User: The target is bacteriophage lambda head decoration protein D, from Cetobacterium: MKKTEIKTKVLVAGNDITPTTYKMPCTAGEYKSGTIVEWDTSTKKMKPATAAANMFGIIVEDITVGENGMALVYVTGRFDFTECIIPTVHGESKLDYQIKGKEIGIFFAE

The starting nanobody, numbered sequentially like the target, is: DVQLQASGGGSVQAGGSLRLSCVASQNISSFDFVGWYRQVPGSQRERVALIIIDLPIYAGSVEGRFTISRDNAKNSIYLQMNNLKPEDSAVYYCRAEDGGSYWGQGTQVTVSS

Backbone model:
């Protein structure tokens, strides 16, 4: 029997920390659950993170955001890092996200 | 160069209230981020509350009990802490950010049961 991958995303990785969400203004575009975001001071909106040190939170659910649109963002919780979407940055690793995450109340399992 | 001075910590019984204040040495009204962090000895610093532009956000553990505010005329940031719990005991640090990060020296909050 051919193995079929089940596309179930389980972003929240534990019950020891209750996840907390806020609806945040985001730059227009398509966001997937687990996308790590940062604040863009020039647009006054969230955007996909460009570096671990800038992480603010994590997109809750798949959403297409229009102009002046909003998306739910996790600001507290324990999450599965393998389900997160991050930029490719030379020299960065999971550890960089773990370091920043502990500062802001975002903890990574696995 | 901005300097932040945090004050208002102290000892209280569980269920009590405290109000923290943070005074900046210069105008911070245009800063994108102002807020409060806390640290328990042996643990990492934790984000407690931020004001992003005009939007306050809170850590889940303090939502509904803590209120962050700012008074731009006084270059001050406040944290009203109600219904305090022993797990709120920590050194509280204020932060302001505009390209660079500026931190206060922290003020101790101790909540006894």
């Amino acid at each position: 029997m051919k193995k079929t991958e089940i596309k179930t995303k389980v972003l929240v990785a534990g019950n020891d920390i209750t996840p907390t969400t806020y609806k945040m203004p985001c730059t227009a575009g398509e966001y997937k659950s687990g996308t790590i975001v940062e604040w863009d001071t020039s647009t006054k909106k969230m955007k996909p993170a460009t570096a671990a040190a800038n992480m603010f939170g994590i997109i809750v659910e798949d959403i297409t955001v229009g102009e002046n649109g909003m998306a739910l963002v996790y600001v507290t919780g324990r999450f599965d890092f393998t389900e997160c979407i991050i930029p490719t940055v030379h020299g960065e690793s999971k550890l960089d996200y773990q370091i920043k995450g502990k500062e802001i109340g975002i903890f990574f399992a696995e | 160069d901005v300097q932040l001075q945090a004050s208002g910590g102290g000892s209280v019984q569980a269920g009590g209230s405290l109000r923290l204040s943070c005074v900046a040495s210069q105008n911070i009204s245009s800063f994108d981020f102002v807020g409060w962090y806390r640290q328990v000895p042996g643990s990492q610093r934790e984000r407690v509350a931020l004001i992003i532009i005009d939007l306050p956000i809170y850590a889940g553990s303090v939502e509904g009990r803590f209120t962050i505010s700012r008074d731009n005329a006084k270059n001050s940031i406040y944290l009203q802490m109600n219904n305090l719990k022993p797990e709120d005991s920590a050194v509280y640090y204020c932060r302001a950010e505009d390209g660079g990060s500026y931190w206060g020296q922290g003020t101790q909050v101790t909540v006894s049961s």

Reply: Every structure and binding effect discussed here is computed rather than measured.

User: Should the binder substitution Tyr58Ile be considered a gain-of-binding variant?

Reply: No, it loses a great deal of predicted binding. This CDR2 position keeps its backbone hydrogen bond to target Tyr22, but binder Gln44 and Arg47 lose hydrogen bonds to the backbone of helical target residues Ile99 and Glu103. Despite some new packing elsewhere, the beta-branched isoleucine may unsettle how the binder sits.

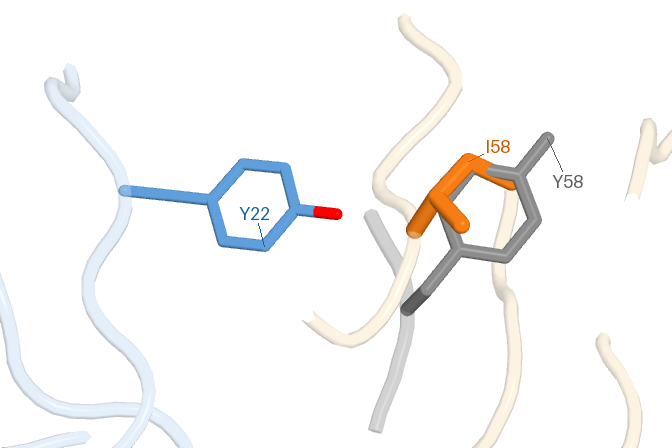
Binder Tyr58Ile beside target Tyr22, with the old side chain gray, the new one orange and target residues blue. Each close-up shows one of several predicted models, with close polar atoms joined by dashes; the text counts only contacts that most of the models share.

User: Is Asp32Leu + Ile57Phe + Tyr58Phe expected to keep, gain or lose binding?

Reply: It is likely to lose binding. The pose changes: in CDR1, Leu32 packs against target Trp39 and Phe56 but cannot replace aspartate's salt bridge to target Lys44. Binder residue 57 moves from target Tyr22 and Phe56 to Thr20 and Thr76, and binder residue 58 loses its hydrogen bond. No single substitution can be blamed.

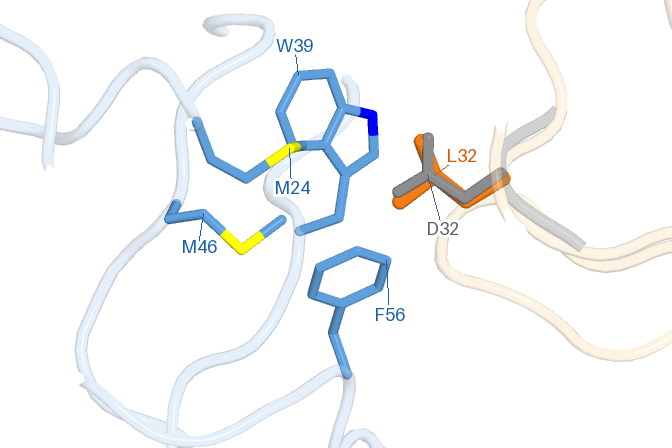
Asp32Leu near target Met24, Trp39, Met46 and Phe56, with the old binder laid onto the new pose.

User: In the model, does Leu50Tyr tighten or loosen the complex?

Reply: It loosens the modelled complex. CDR2's Leu50 grazes target Phe56, whereas the larger tyrosine finds no lasting partner. Binder Arg47 also lets go of that phenylalanine, and binder Glu63 loses its hydrogen bond to target Tyr22, which may explain the decline.

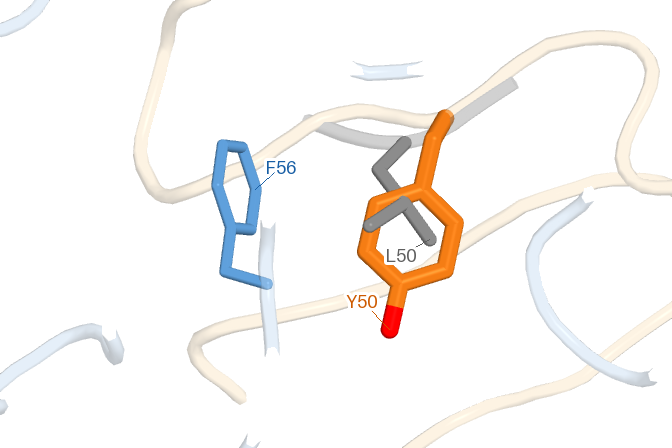
Leu50Tyr beside target Phe56.

User: True or false: Gly99Ser would outperform the running best.

Reply: False, it is predicted to underperform. Neither residue at this CDR3 position holds a target contact. Binder Arg47 stops packing against target Phe56, but the link is unclear.

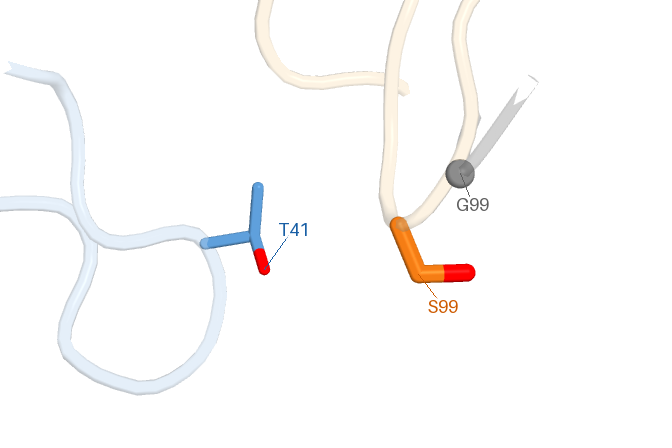
Gly99Ser with target Thr41.

User: Is Tyr58Asn worth pursuing for binding?

Reply: No, it is expected to bind worse. The backbone bond to target Tyr22 survives and some packing appears elsewhere, but binder Arg47 and Ile57 stop packing against target Phe56, and binder Gln44 loses its bond to target Ile99. The small polar side chain may support its neighbors less well than tyrosine.

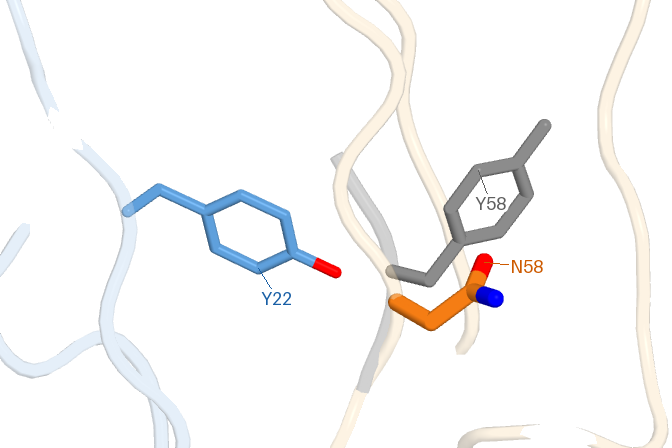
Tyr58Asn beside target Tyr22.

User: Assume Glu97Phe is introduced. Is binding predicted to drop?

Reply: No, it is predicted to rise sharply, and this design replaces the starting one as the running best. CDR3's glutamate has no stable target contact, while phenylalanine rests against target Thr41. Binder Asp32 and Ile52 gain packing with target Trp39 and Met24, respectively. An uncharged ring probably covers the edge of this hydrophobic patch better than a carboxylate.

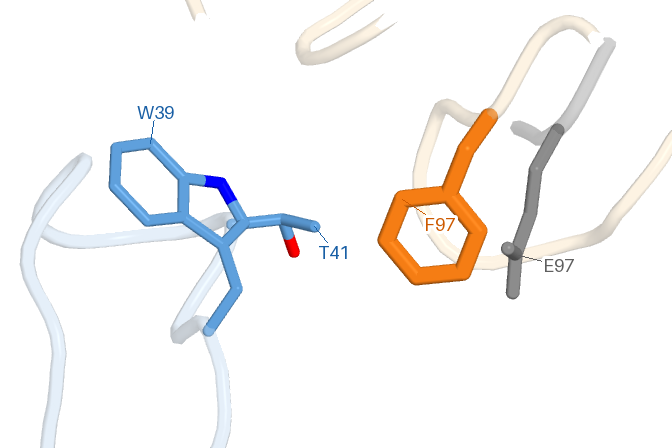
Glu97Phe with target Trp39 and Thr41.

User: Should Leu55Phe count as a gain-of-binding variant?

Reply: No, the predicted effect is about neutral, so leucine stays. This CDR2 side chain already touches target Met24, and the ring's extra reach to target Pro25 brings no evident benefit.

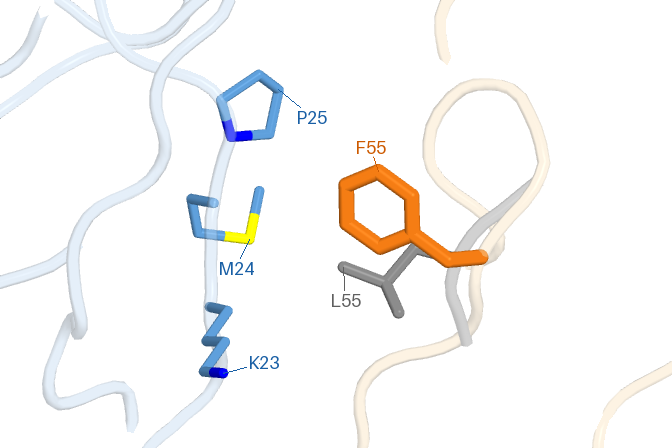
Leu55Phe with target Lys23, Met24 and Pro25.

User: Would Ile57Thr + Tyr58Val + Phe97Ile keep, gain or lose binding?

Reply: It is likely to lose much of its binding. The running best uses these positions to pack against target Tyr22, Phe56 and Thr41 and to hydrogen-bond with Tyr22. Smaller side chains may cover those surfaces poorly, but the variant's placement is too uncertain to assign new contacts.

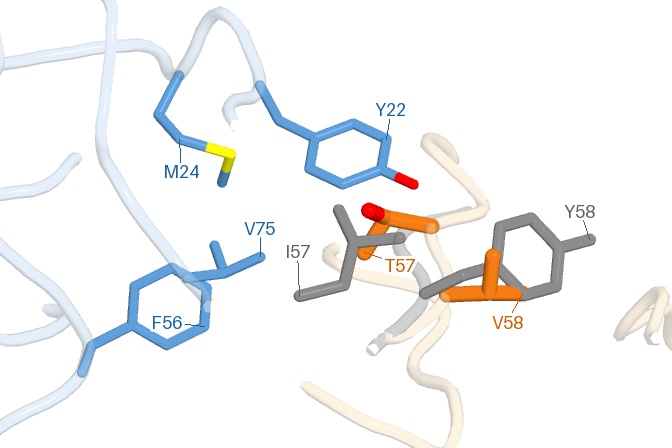
Ile57Thr and Tyr58Val laid onto the earlier pose, with target Tyr22, Met24, Phe56 and Val75.

User: Does Asp98Asn tighten or loosen the modelled complex?

Reply: It loosens it in the model. This CDR3 substitution removes a negative charge, but both residues merely brush target Thr41, so the contacts do not explain the loss.

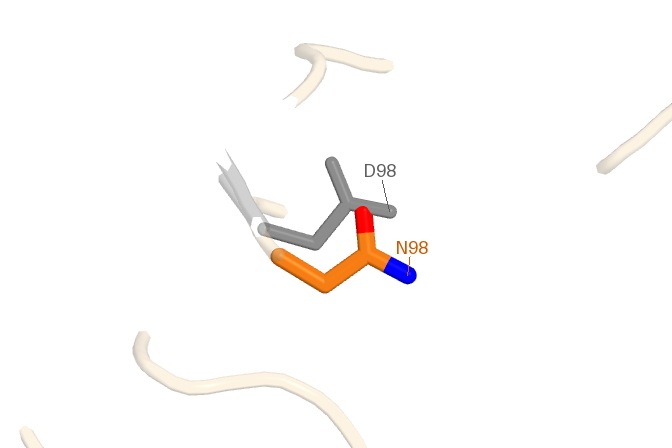
Asp98Asn, with no target residue close enough to draw.

User: True or false: Ile53Pro would outperform the running best.

Reply: True, it is predicted to bind better and becomes the running best. Both residues lie against target Trp39. Proline restricts the backbone, so it may steady CDR2 in a suitable shape while preserving that nonpolar contact.

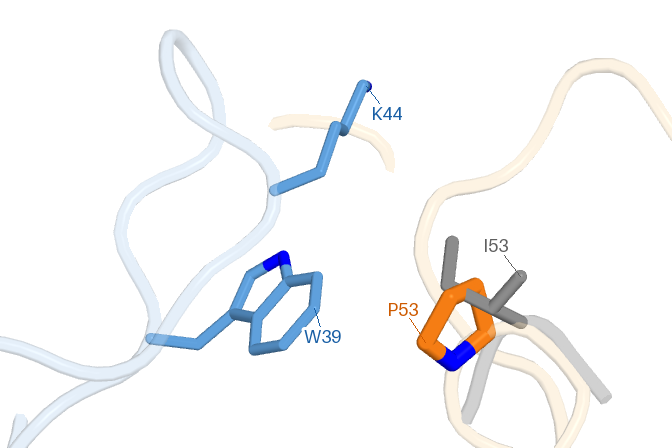
Ile53Pro with target Trp39 and Lys44.

User: Is Asp32Ser + Ile52Trp + Tyr58Val worth pursuing?

Reply: No, its predicted binding is far worse, and no reliable pose emerges. In the running best, Asp32 bonds to target Trp39 and Lys44, Ile52 nestles among target Met24, Trp39 and Phe56, and Tyr58 bonds to target Tyr22. Serine gives up the charge and tryptophan may crowd the patch, though the three effects cannot be separated.

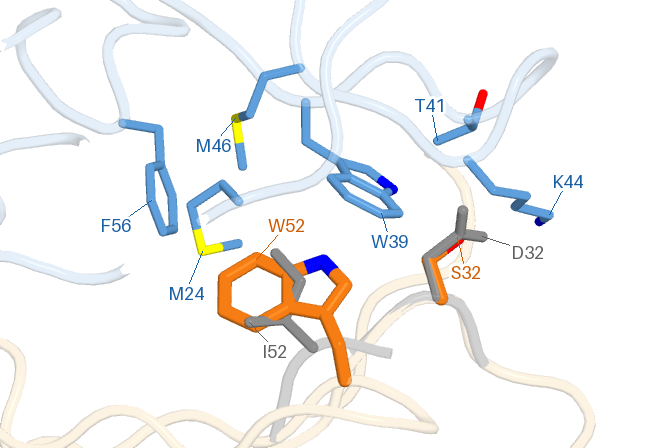
Asp32Ser and Ile52Trp laid onto the earlier pose, with target residues including Met24, Trp39, Lys44 and Phe56.

User: With Gly99Glu, is binding predicted to drop?

Reply: No, it is predicted to stay about level, and glycine is retained. Glutamate forfeits glycine's faint touch on target Thr41, apparently at little cost.

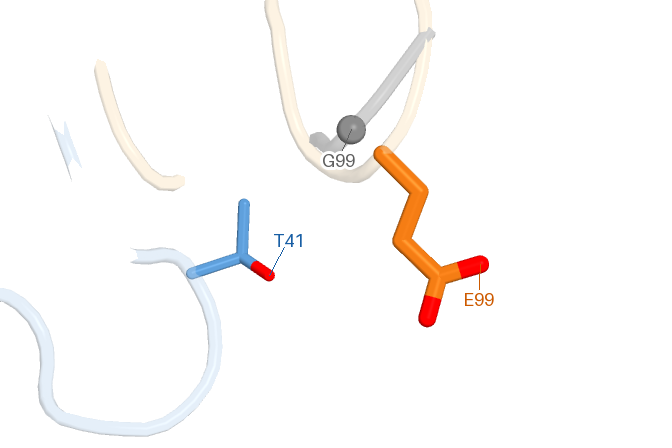
Gly99Glu with target Thr41.

User: Should Gly99Val be considered a gain-of-binding variant?

Reply: No, it loses predicted binding. Valine makes no lasting target contact, binder Asp32 stops packing against target Lys44, and binder Arg47 loses a hydrogen bond to target Ile104's backbone. The cost may be indirect, through a change in loop shape.

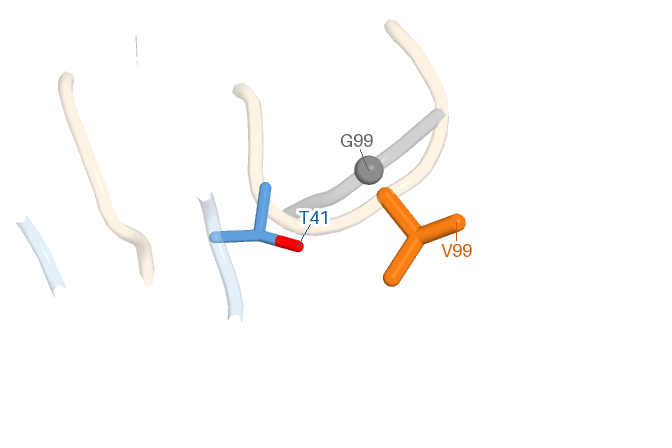
Gly99Val with target Thr41.

User: Is Ser101Asp expected to keep, gain or lose binding?

Reply: It is likely to lose binding. Neither residue engages the target from this CDR3 position. Binder Arg47 again loses its bond to target Ile104, but how the added charge would cause that is unclear.

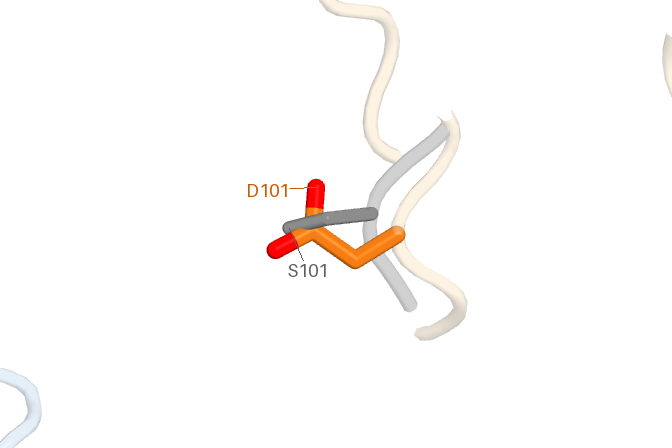
Ser101Asp, with no target residue near enough to show.

User: Does Leu55Gln + Tyr58Leu + Gly100Asn tighten or loosen the complex?

Reply: It tightens the modelled complex, and all three substitutions enter the running best. Binder Gln55 trades packing against target Met24 for a hydrogen bond to target Lys23's backbone, a natural partner for an amide. Leu58 keeps the backbone bond to target Tyr22, while CDR3's residue 100 still has no firm contact. Binder Pro53 and Phe97 now also reach target Pro25 and Trp39, respectively. The credit belongs to the combination.

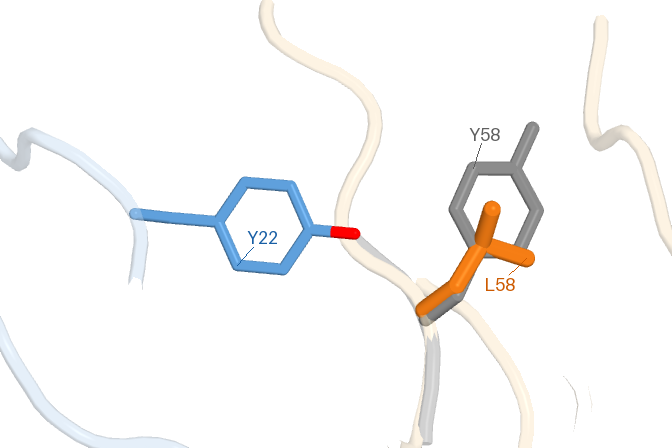
Tyr58Leu beside target Tyr22.

User: True or false: Gln55Gly + Pro56Thr + Leu58Tyr would outperform the running best.

Reply: False, it is predicted to underperform. The bond to target Lys23 disappears, and the backbone bond to target Tyr22 passes from binder residue 58 to 56, suggesting that a more flexible CDR2 slips along the strand. Despite new packing elsewhere, binder Arg47 loses target Phe56 and binder Ile52 loses target Trp39.

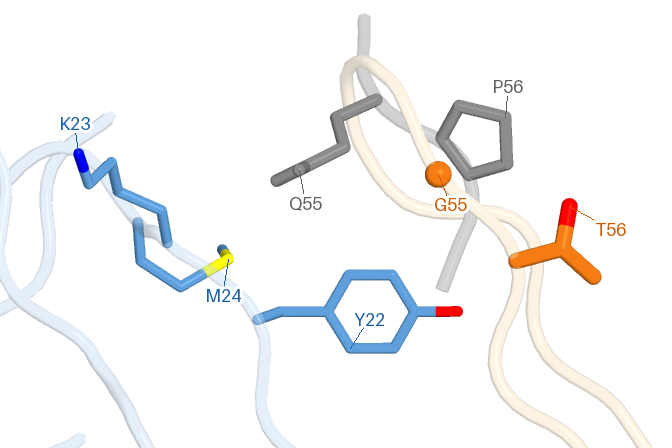
Gln55Gly and Pro56Thr with target Tyr22, Lys23 and Met24.

User: Is Gly99Tyr worth pursuing for binding?

Reply: No, it is expected to bind far worse. Glycine only skims target Thr41, and a bulky ring might distort the loop there, but without a trustworthy pose that remains a guess.

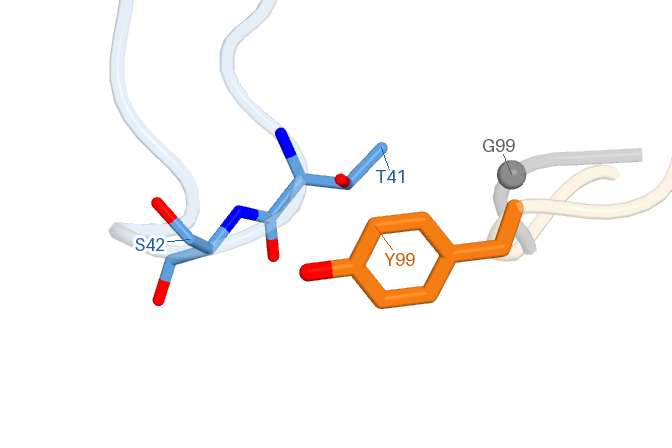
Gly99Tyr laid onto the earlier pose, with target Thr41 and Ser42.

User: Which design is best overall, and what does this target want from a binder?

Reply: The best carries Ile53Pro + Leu55Gln + Tyr58Leu + Glu97Phe + Gly100Asn, with a confidently modelled interface and far better predicted binding than the start: DVQLQASGGGSVQAGGSLRLSCVASQNISSFDFVGWYRQVPGSQRERVALIIPDQPILAGSVEGRFTISRDNAKNSIYLQMNNLKPEDSAVYYCRAFDGNSYWGQGTQVTVSS

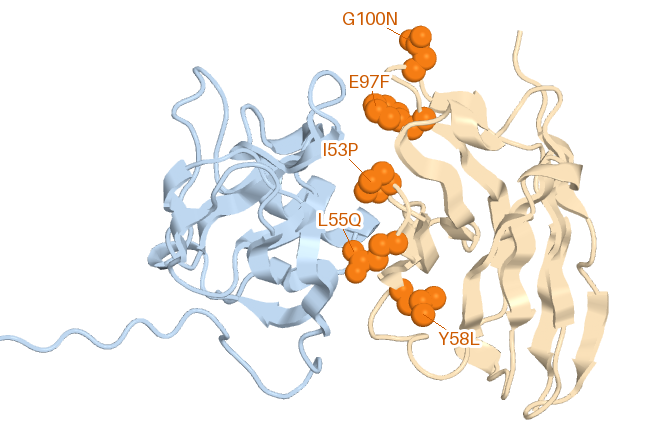
The final complex, with the target pale blue, the binder pale orange and side chains that differ from the start as orange spheres.

The predictions favor nonpolar cover for target Met24, Trp39, Phe56 and their surroundings, supplied by binder Phe33, Ile52, Pro53, Ile57 and Phe97. The aromatic ring at 97 and the proline at 53 each help as single substitutions.

Polar contacts flank this patch. Binder Asp32 offers a negative charge to target Lys44, while binder Gln55, Glu63 and the Leu58 backbone bond along target Tyr22 and Lys23. In the binder's framework, the long Arg47 side chain bonds to the backbone of target Phe56, Val75 and Ile104, and binder Tyr37 and Gln44 meet the target's helix.

The predictions argue against tyrosine at binder position 50, asparagine at 98 and aspartate at 101. At 58, they disfavor isoleucine and asparagine but accept tyrosine or, in combination, leucine. At 99, they favor keeping glycine: glutamate is tolerated, whereas serine, valine and especially tyrosine weaken predicted binding.